The binder covers a patch of the ribosome maturation factor RimM from Piscirickettsia where strands expose hydrophobic side chains, bordered by more polar loops and a C-terminal tail bearing tryptophan and tyrosine. All structures here are predictions, and every effect on binding is computed from them rather than measured.

Target sequence: MNTSHQNKVIVGRFGAAHGVCGEIKVHSFTEQKAAILDYRPWFIYQGKEWQEIPVCSNRISGKDILASIHGCQDRDIVKRYTNCDIYVTRDQLPELDEGDVYWADLEGLNVLTVEGQRLGTIGSMLETGANDVMVINGEVEHLVPYLDHVVIKVDLKAQQMIVDWDPKY

Starting minibinder, 72 residues: NREIIELIEQLIEKFASADPEEREIYMKLIRILVRPIGRENYPPIFNAVARILDDRESKREILREVIEELNQ

Predicted complex (target, then binder):
């Protein structure tokens, strides 16, 4: 059966080259950052085509996730991937565990506070290297960190998120 | 805490218009002032970042430092 509607889901982005032996940093957009290491294959979109990334190995070094790519054995070669978004097909993703969400599933959600005030709609995520921050577009822009004590409920069927956040300043 | 938050807002404004060397100084001052602030007072800081800064990288830089202090 032809599935002409390929469901590519963004799960991360390549960062800077690491070291001189062809490793590259990986910024994970999954709630559990290391989960990206379980997905295979990874894809990027370049030249109007999807390209599979032949990952050789992955490792965690401190706070960084590092990848080695087949055929990329020095920094100058691997730098070609810097800032490219990493995709997988949706059927590669496990069913969501309780409380787990993907960045792509958050975009477009209507955000309300626990008191019922609407902040707006999630337009993007701001990756900080620590916890990610939701960019919420309403009458004004709101920047709300994705933290366990802040994000109270995510309801993908209702397209709604509840946050414990005071928008007054 | 209101006075401290107002000082942080002023430092964010100075950070936004500062040269790279001065930005480092303002960032260190912001980090110091954020440390004593309780978690319930963080929304005003995030709101100020949204209001004052217009570029993604500057927002990322300041919010990284604030979140790192929150996680300590």
């Amino acid at each position: 059966m032809n599935t002409s509607h390929q469901n590519k889901v963004i799960v991360g982005r390549f960062g800077a080259a690491h070291g001189v032996c062809g490793e590259i940093k990986v910024h994970s957009f999954t709630e559990q950052k290391a989960a990206i290491l379980d997905y295979r294959p990874w894809f990027i979109y370049q030249g109007k085509e999807w390209q599979e990334i032949p990952v050789c190995s992955n490792r965690i070094s401190g706070k960084d996730i590092l990848a080695s790519i087949h055929g990329c054995q020095d920094r100058d070669i691997v730098k070609r991937y810097t800032n490219c978004d990493i995709y997988v097909t949706r059927d590669q993703l496990p069913e969501l565990d309780e409380g787990d969400v993907y960045w792509a599933d958050l975009e477009g959600l209507n955000v309300l506070t626990v008191e019922g005030q609407r902040l707006g709609t999630i337009g993007s995520m701001l990756e900080t290297g620590a916890n990610d921050v939701m960019v919420i577009n309403g009458e004004v822009e709101h920047l709300v960190p994705y933290l366990d004590h802040v994000v109270i409920k995510v309801d993908l069927k209702a397209q709604q998120m509840i946050v414990d956040w005071d928008p007054k300043y | 805490n209101r006075e401290i938050i107002e000082l942080i807002e002023q430092l964010i404004e100075k950070f936004a218009s500062a040269d790279p060397e001065e930005r480092e100084i303002y960032m260190k001052l912001i980090r110091i002032l954020v440390r004593p602030i309780g978690r319930e007072n963080y929304p005003p800081i995030f709101n100020a970042v949204a209001r004052i800064l217009d570029d993604r990288e500057s927002k990322r830089e300041i919010l990284r430092e604030v979140i790192e202090e929150l996680n300590q």

Binder helix 3 sets F46, V49 and A50 against target L143, with F46 also reaching P145 and W165. Binder P43, N47 and R51 follow the target's tail. From helix 4, L63 covers target V133, K59 forms a salt bridge with target E141, and R56, R60 and R64 hydrogen-bond to the target backbone. Each round mutates the reference, meaning the best design so far, and is compared with it.

## Round 1: F46→I

F46→I, in helix 3, is predicted to be very harmful. The phenylalanine lies against target L143, P145 and W165, whereas the variant cannot be placed reliably. A shorter, β-branched side chain probably cannot span that surface, hydrophobic though it is. F46 stays.

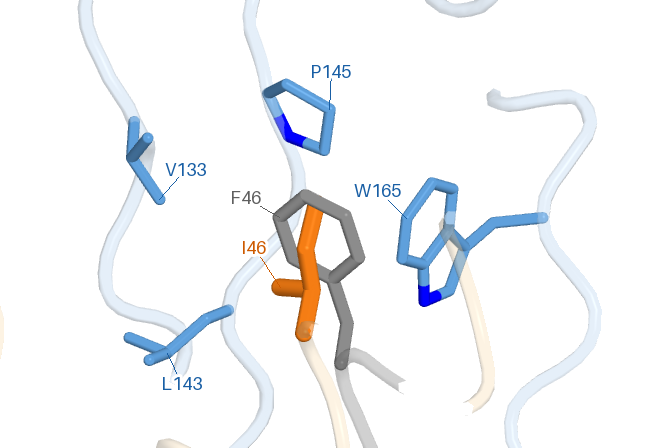
F46→I, with the old side chain gray, the new one orange, and target V133, L143, P145 and W165 blue. Here and below, any dashes link polar atoms that lie close in one sampled model; the text follows the consensus of the predictions, so the two can differ.

## Round 2: R39→M, Y42→F, R51→E

With R39→M, Y42→F and R51→E in helix 3, predicted binding is much weaker. In the reference, R39 hydrogen-bonds to target H149, Y42 grazes target W165, and R51 rests on target Y169. The variant has no dependable binding mode and is dropped. Losing the arginines may matter, but the three effects cannot be separated.

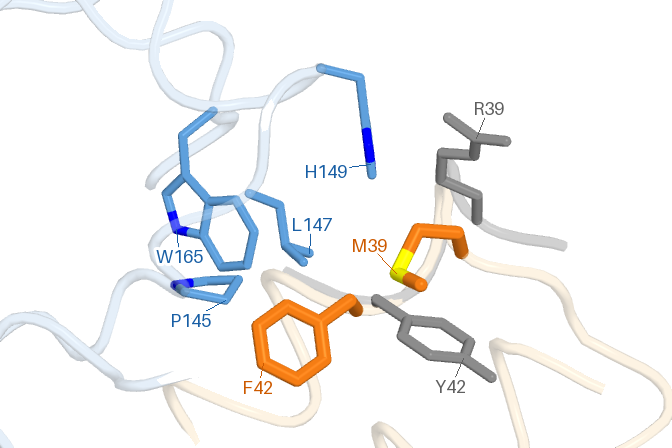
R39→M and Y42→F overlaid on the reference pose, near target H149 and W165.

## Round 3: P43→L, A50→Y, R64→H

The predicted effect of P43→L and A50→Y in helix 3, with R64→H in helix 4, is strongly negative. The original residues meet target W165 and D166, L143, and T128, respectively; no convincing complex emerges with their replacements. Tyrosine may be too large for the alanine's space, although it is not tested alone. None is kept.

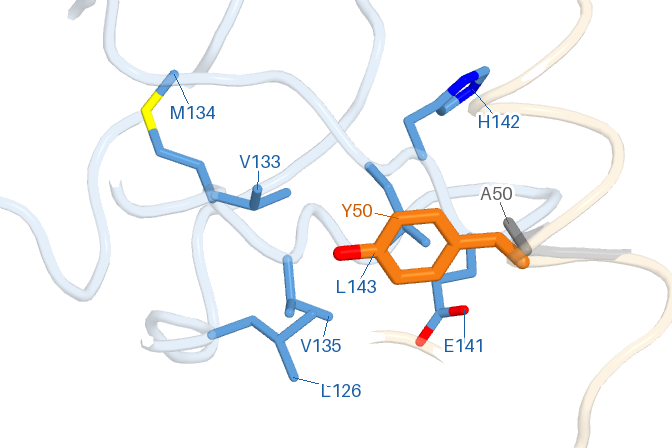
A50→Y overlaid on the reference pose, near target V133, E141 and L143.

## Round 4: F46→M

Predicted binding is weaker with F46→M. Methionine keeps the contacts with target L143, P145 and W165 and adds V133. Its flexible chain may fit where isoleucine does not, yet match this surface less well than a flat aromatic ring. Touching more residues does not ensure a better fit, and the reference is unchanged.

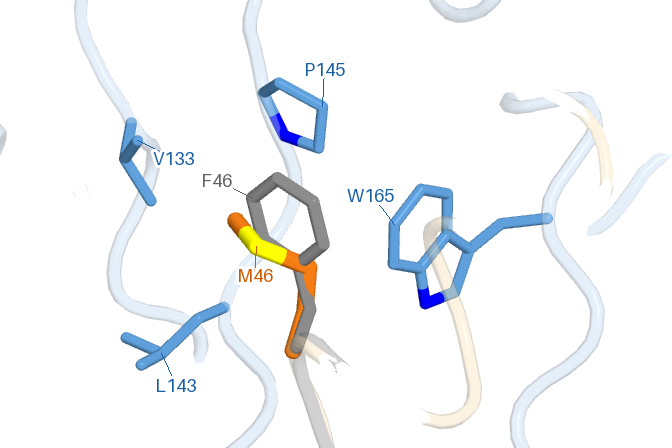
F46→M among target V133, L143, P145 and W165.

## Round 5: P44→W

P44→W, in helix 3, is predicted to be harmless, leaving binding about the same. Proline only brushes target Y169, while tryptophan lies against it. The extra contact brings no evident benefit, and the mutation is not carried forward.

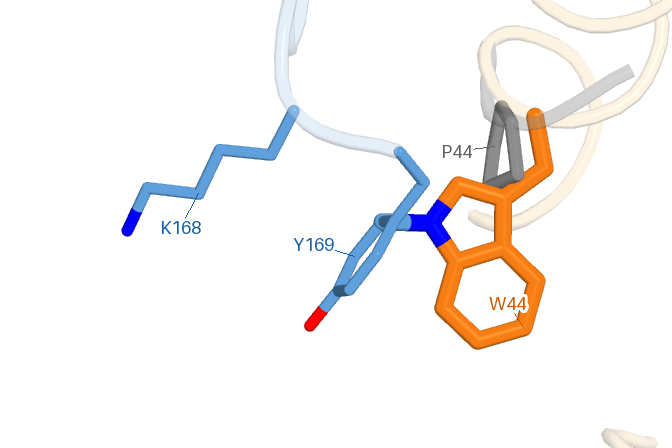
P44→W beside target K168 and Y169.

## Round 6: P44→M, F46→W, R60→Y

Combining P44→M and F46→W with R60→Y in helix 4 has a large negative predicted effect. The variant's placement is uncertain, and it is discarded. Tryptophan may overfill the phenylalanine's site at target L143 and W165. Replacing R60 also removes the side chain that hydrogen-bonds to the backbone of target E127, so the cause remains open.

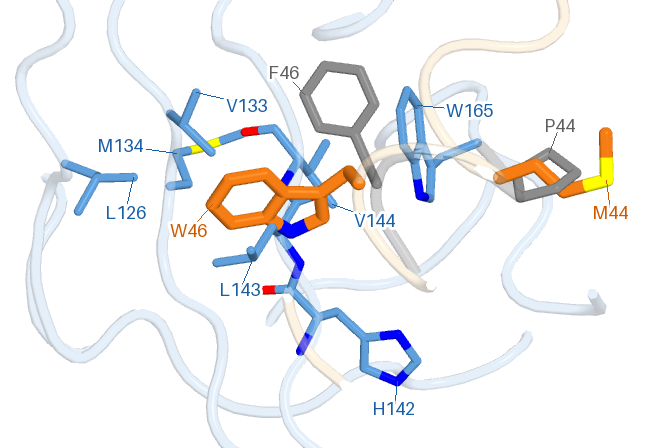
F46→W and P44→M overlaid on the reference pose, with target V133, L143 and W165.

## Round 7: F46→N, A50→G, R56→A

Together, F46→N, A50→G and R56→A make predicted binding far weaker. No trustworthy complex results, and the reference stands. The first two mutations strip nonpolar surface from the face covering target L143, and glycine may also loosen helix 3. In helix 4, alanine cannot reproduce the hydrogen bond from R56 to the backbone of target M125.

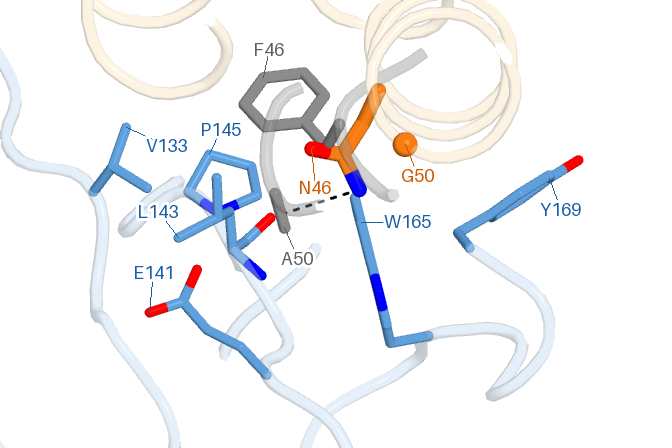
F46→N and A50→G near target L143, P145, W165 and Y169.

## Round 8: R51→M, R64→L, N71→D

R51→M, joined by R64→L and N71→D in helix 4, is predicted to be very harmful. The reference has R51 on target Y169, with hydrogen bonds from R64 to the target T128 backbone and from N71 to target N131. None of the new side chains can donate a hydrogen bond, which may explain why the variant finds no clear position. It is set aside.

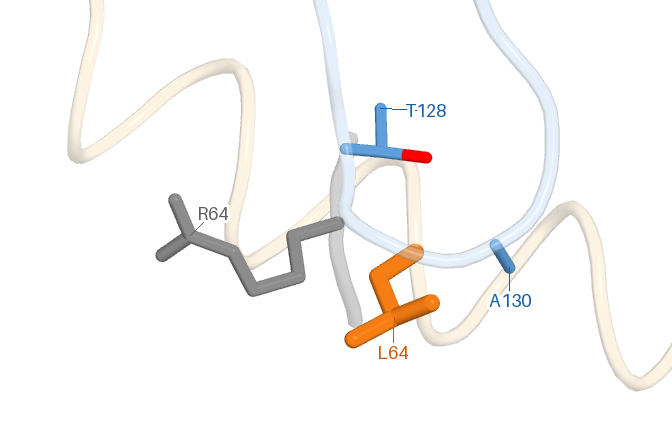
R64→L beside target T128 and A130.

## Round 9: Y42→K, P43→W, I67→Q

Much weaker predicted binding follows Y42→K and P43→W in helix 3 and I67→Q in helix 4. The new contacts cannot be read with confidence. Charge and bulk arrive beside target W165, while a polar amide replaces the hydrocarbon touching target A130 and N131. Any of these could disturb the fit, and none is retained.

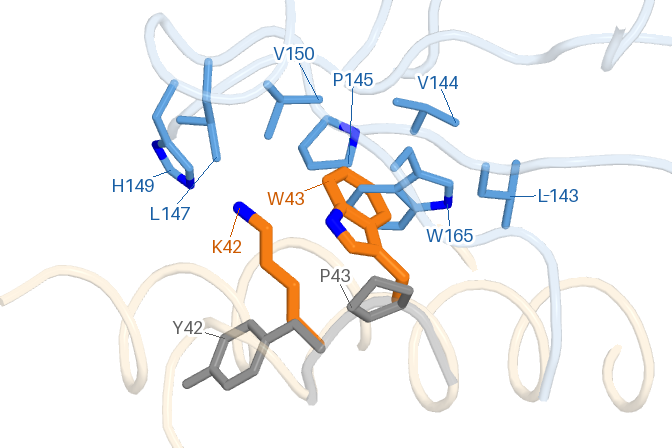
P43→W and Y42→K overlaid on the reference pose, near target P145, H149 and W165.

## Round 10: N41→D, R56→T, I67→L

For N41→D in helix 3 with R56→T and I67→L in helix 4, the predicted effect is positive. Position 41 has no consistent target contact before or after. T56 gives up the arginine's hydrogen bond to target M125 and only skims L126. L67 stays against target N131 but leaves A130, and binder R39 loses its hydrogen bond to target H149. These losses do not explain the gain, and no single mutation can be credited. All three enter the new reference.

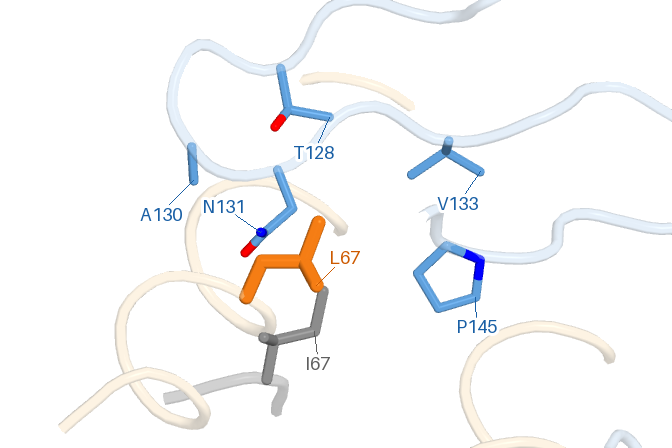
I67→L near target A130, N131 and V133.

## Round 11: L29→Q, Y42→L, D54→R

L29→Q in helix 2, Y42→L in helix 3 and D54→R in a loop are jointly predicted to be helpful. Y42 sits against target W165 in the current reference, and leucine preserves that contact, while binder F46 now also reaches target V133. Positions 29 and 54 make no lasting target contact in either design. A smaller residue at 42 might let the helix settle closer, though the other mutations could contribute. This variant becomes the reference.

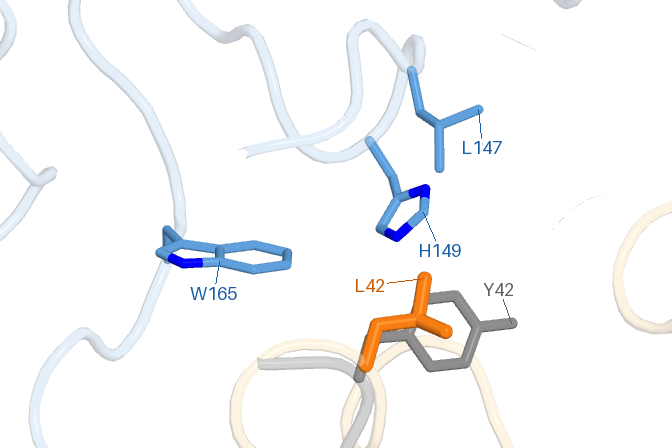
Y42→L beside target L147, H149 and W165.

## Round 12: L70→F

Predicted binding is stronger with L70→F, near the end of helix 4. Leucine hardly reaches target L147, whereas phenylalanine rests against H149, plausibly because its ring suits the flat histidine.

Contacts along the target's tail change too. Binder N47 gains a hydrogen bond to the backbone of target K168. Target Y169 leaves binder P44, touches A50 and hydrogen-bonds to the R51 backbone. The benefit may therefore extend beyond the new ring. F70 joins the reference.

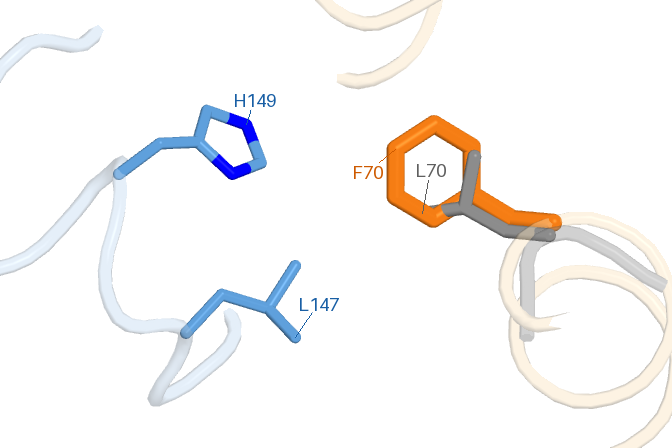
L70→F beside target L147 and H149.

## Round 13: R51→H, R60→Q, F70→L

R51→H, R60→Q and F70→L have a strongly negative predicted effect. The variant lacks a reliable pose and is not kept. Besides undoing the previous round, it shortens two arginines: R51, which lies along target Y169 and bonds to its backbone, and R60, which spans target L126 and the E127 backbone. Lost reach is a plausible contributor.

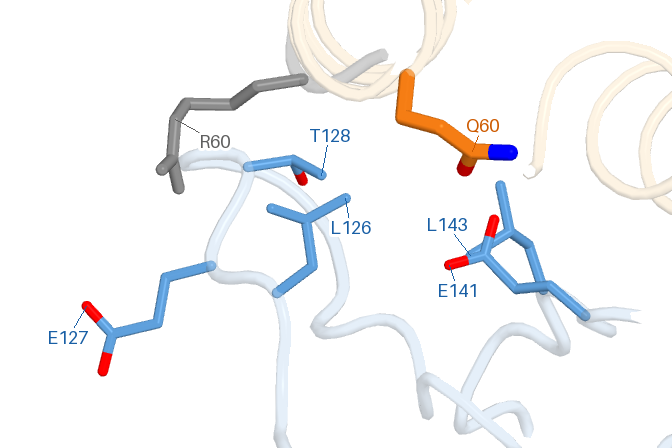
R60→Q overlaid on the reference pose, near target L126, E127 and T128.

## Round 14: L67→K

On its own, L67→K in helix 4 is predicted to be very harmful. Leucine's contact with target N131 gives way to a glancing touch on A130. The tail contacts gained in round 12 vanish, and target Y169 returns to binder P44. A charged group seems poorly accommodated here and may shift the whole binder. L67 stays.

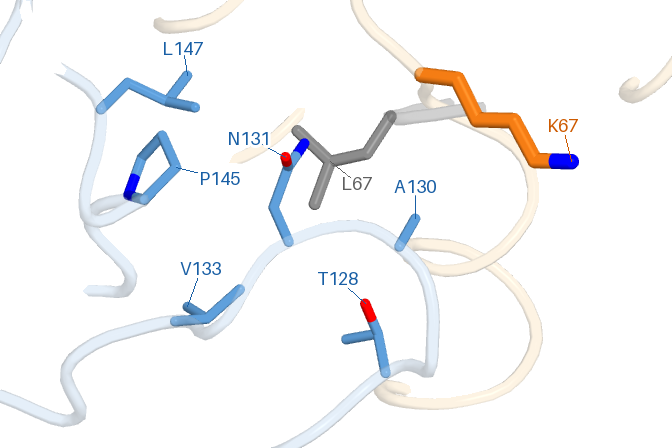
L67→K near target A130, N131 and V133.

## Round 15: P43→F, F46→N, N71→G

Predicted binding is far weaker after P43→F, F46→N and N71→G. No credible arrangement is found, so the reference holds. Asparagine is unlikely to replace the ring that covers target V133, L143, P145 and W165. Added bulk beside target W165 and D166, or the loss of the side chain bonding to target N131, could compound the problem.

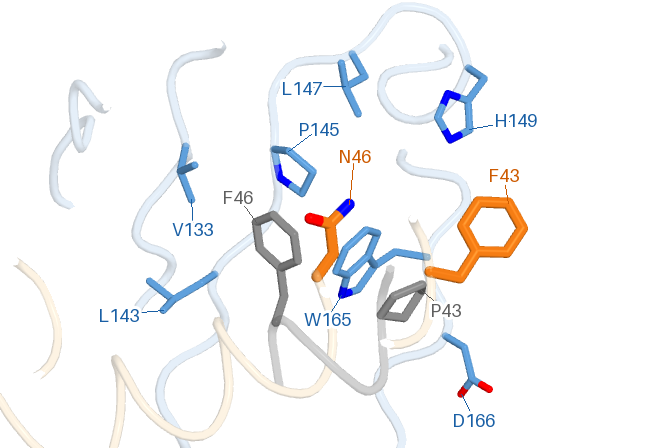
P43→F and F46→N overlaid on the reference pose, near target L143, P145, W165 and D166.

## Round 16: R39→K, P43→N, L67→K

The predicted effect of R39→K, P43→N and L67→K is strongly negative. The reference residues touch target H149, W165 and D166, and N131, respectively, but the variant's contacts are unresolved. Given round 14, L67→K could suffice to explain the result, leaving little to infer about the other two. All are dropped.

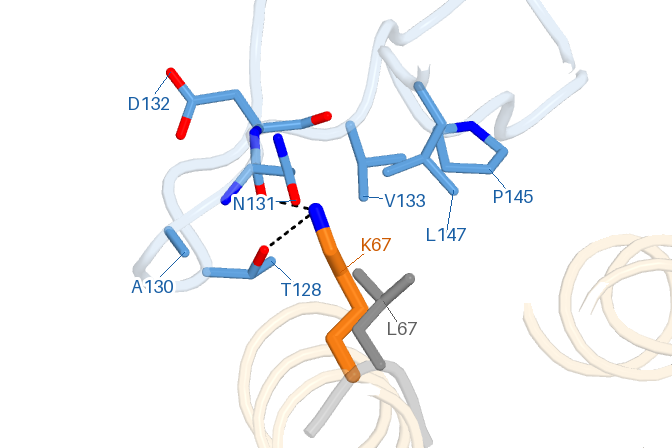
L67→K with target A130, N131, D132 and V133.

## The resulting design

The best design is the reference from round 12, carrying L29→Q, N41→D, Y42→L, D54→R, R56→T, I67→L and L70→F. Its interface is modelled with confidence, and its predicted binding is much stronger than at the start.

Final sequence: NREIIELIEQLIEKFASADPEEREIYMKQIRILVRPIGREDLPPIFNAVARILRDTESKREILREVLEEFNQ

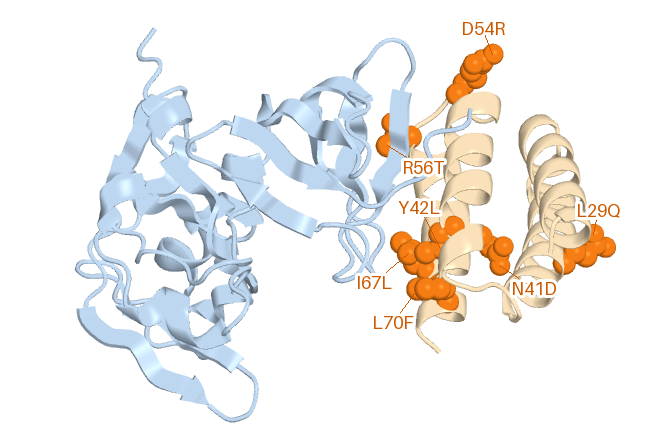
The final complex, with the target pale blue, the binder pale orange and the mutated side chains as orange spheres.

## What this target wants

The predictions favor phenylalanine at binder position 46, covering target V133, L143, P145 and W165, surrounded by the nonpolar L42, P43, V49, A50 and L63. They also favor an aliphatic residue at 67 against target N131 and an aromatic ring at 70 against target H149. Single mutations support the choices at 46, 67 and 70; V49 and L63 are untested.

Around this center, the preferred model uses binder N47 and R51 to hydrogen-bond to the tail, R60 and R64 to reach the backbone of target E127 and T128, K59 to pair with target E141, and N71 to bond to target N131. These polar roles rest on modelled contacts and, at most, combined mutations.

The predictions argue against isoleucine or methionine at 46 and lysine at 67, and show no gain from tryptophan at 44. Less certainly, they discourage asparagine or tryptophan at 46, bulky residues at 43 and 50, and replacing the arginines at 51, 60 and 64.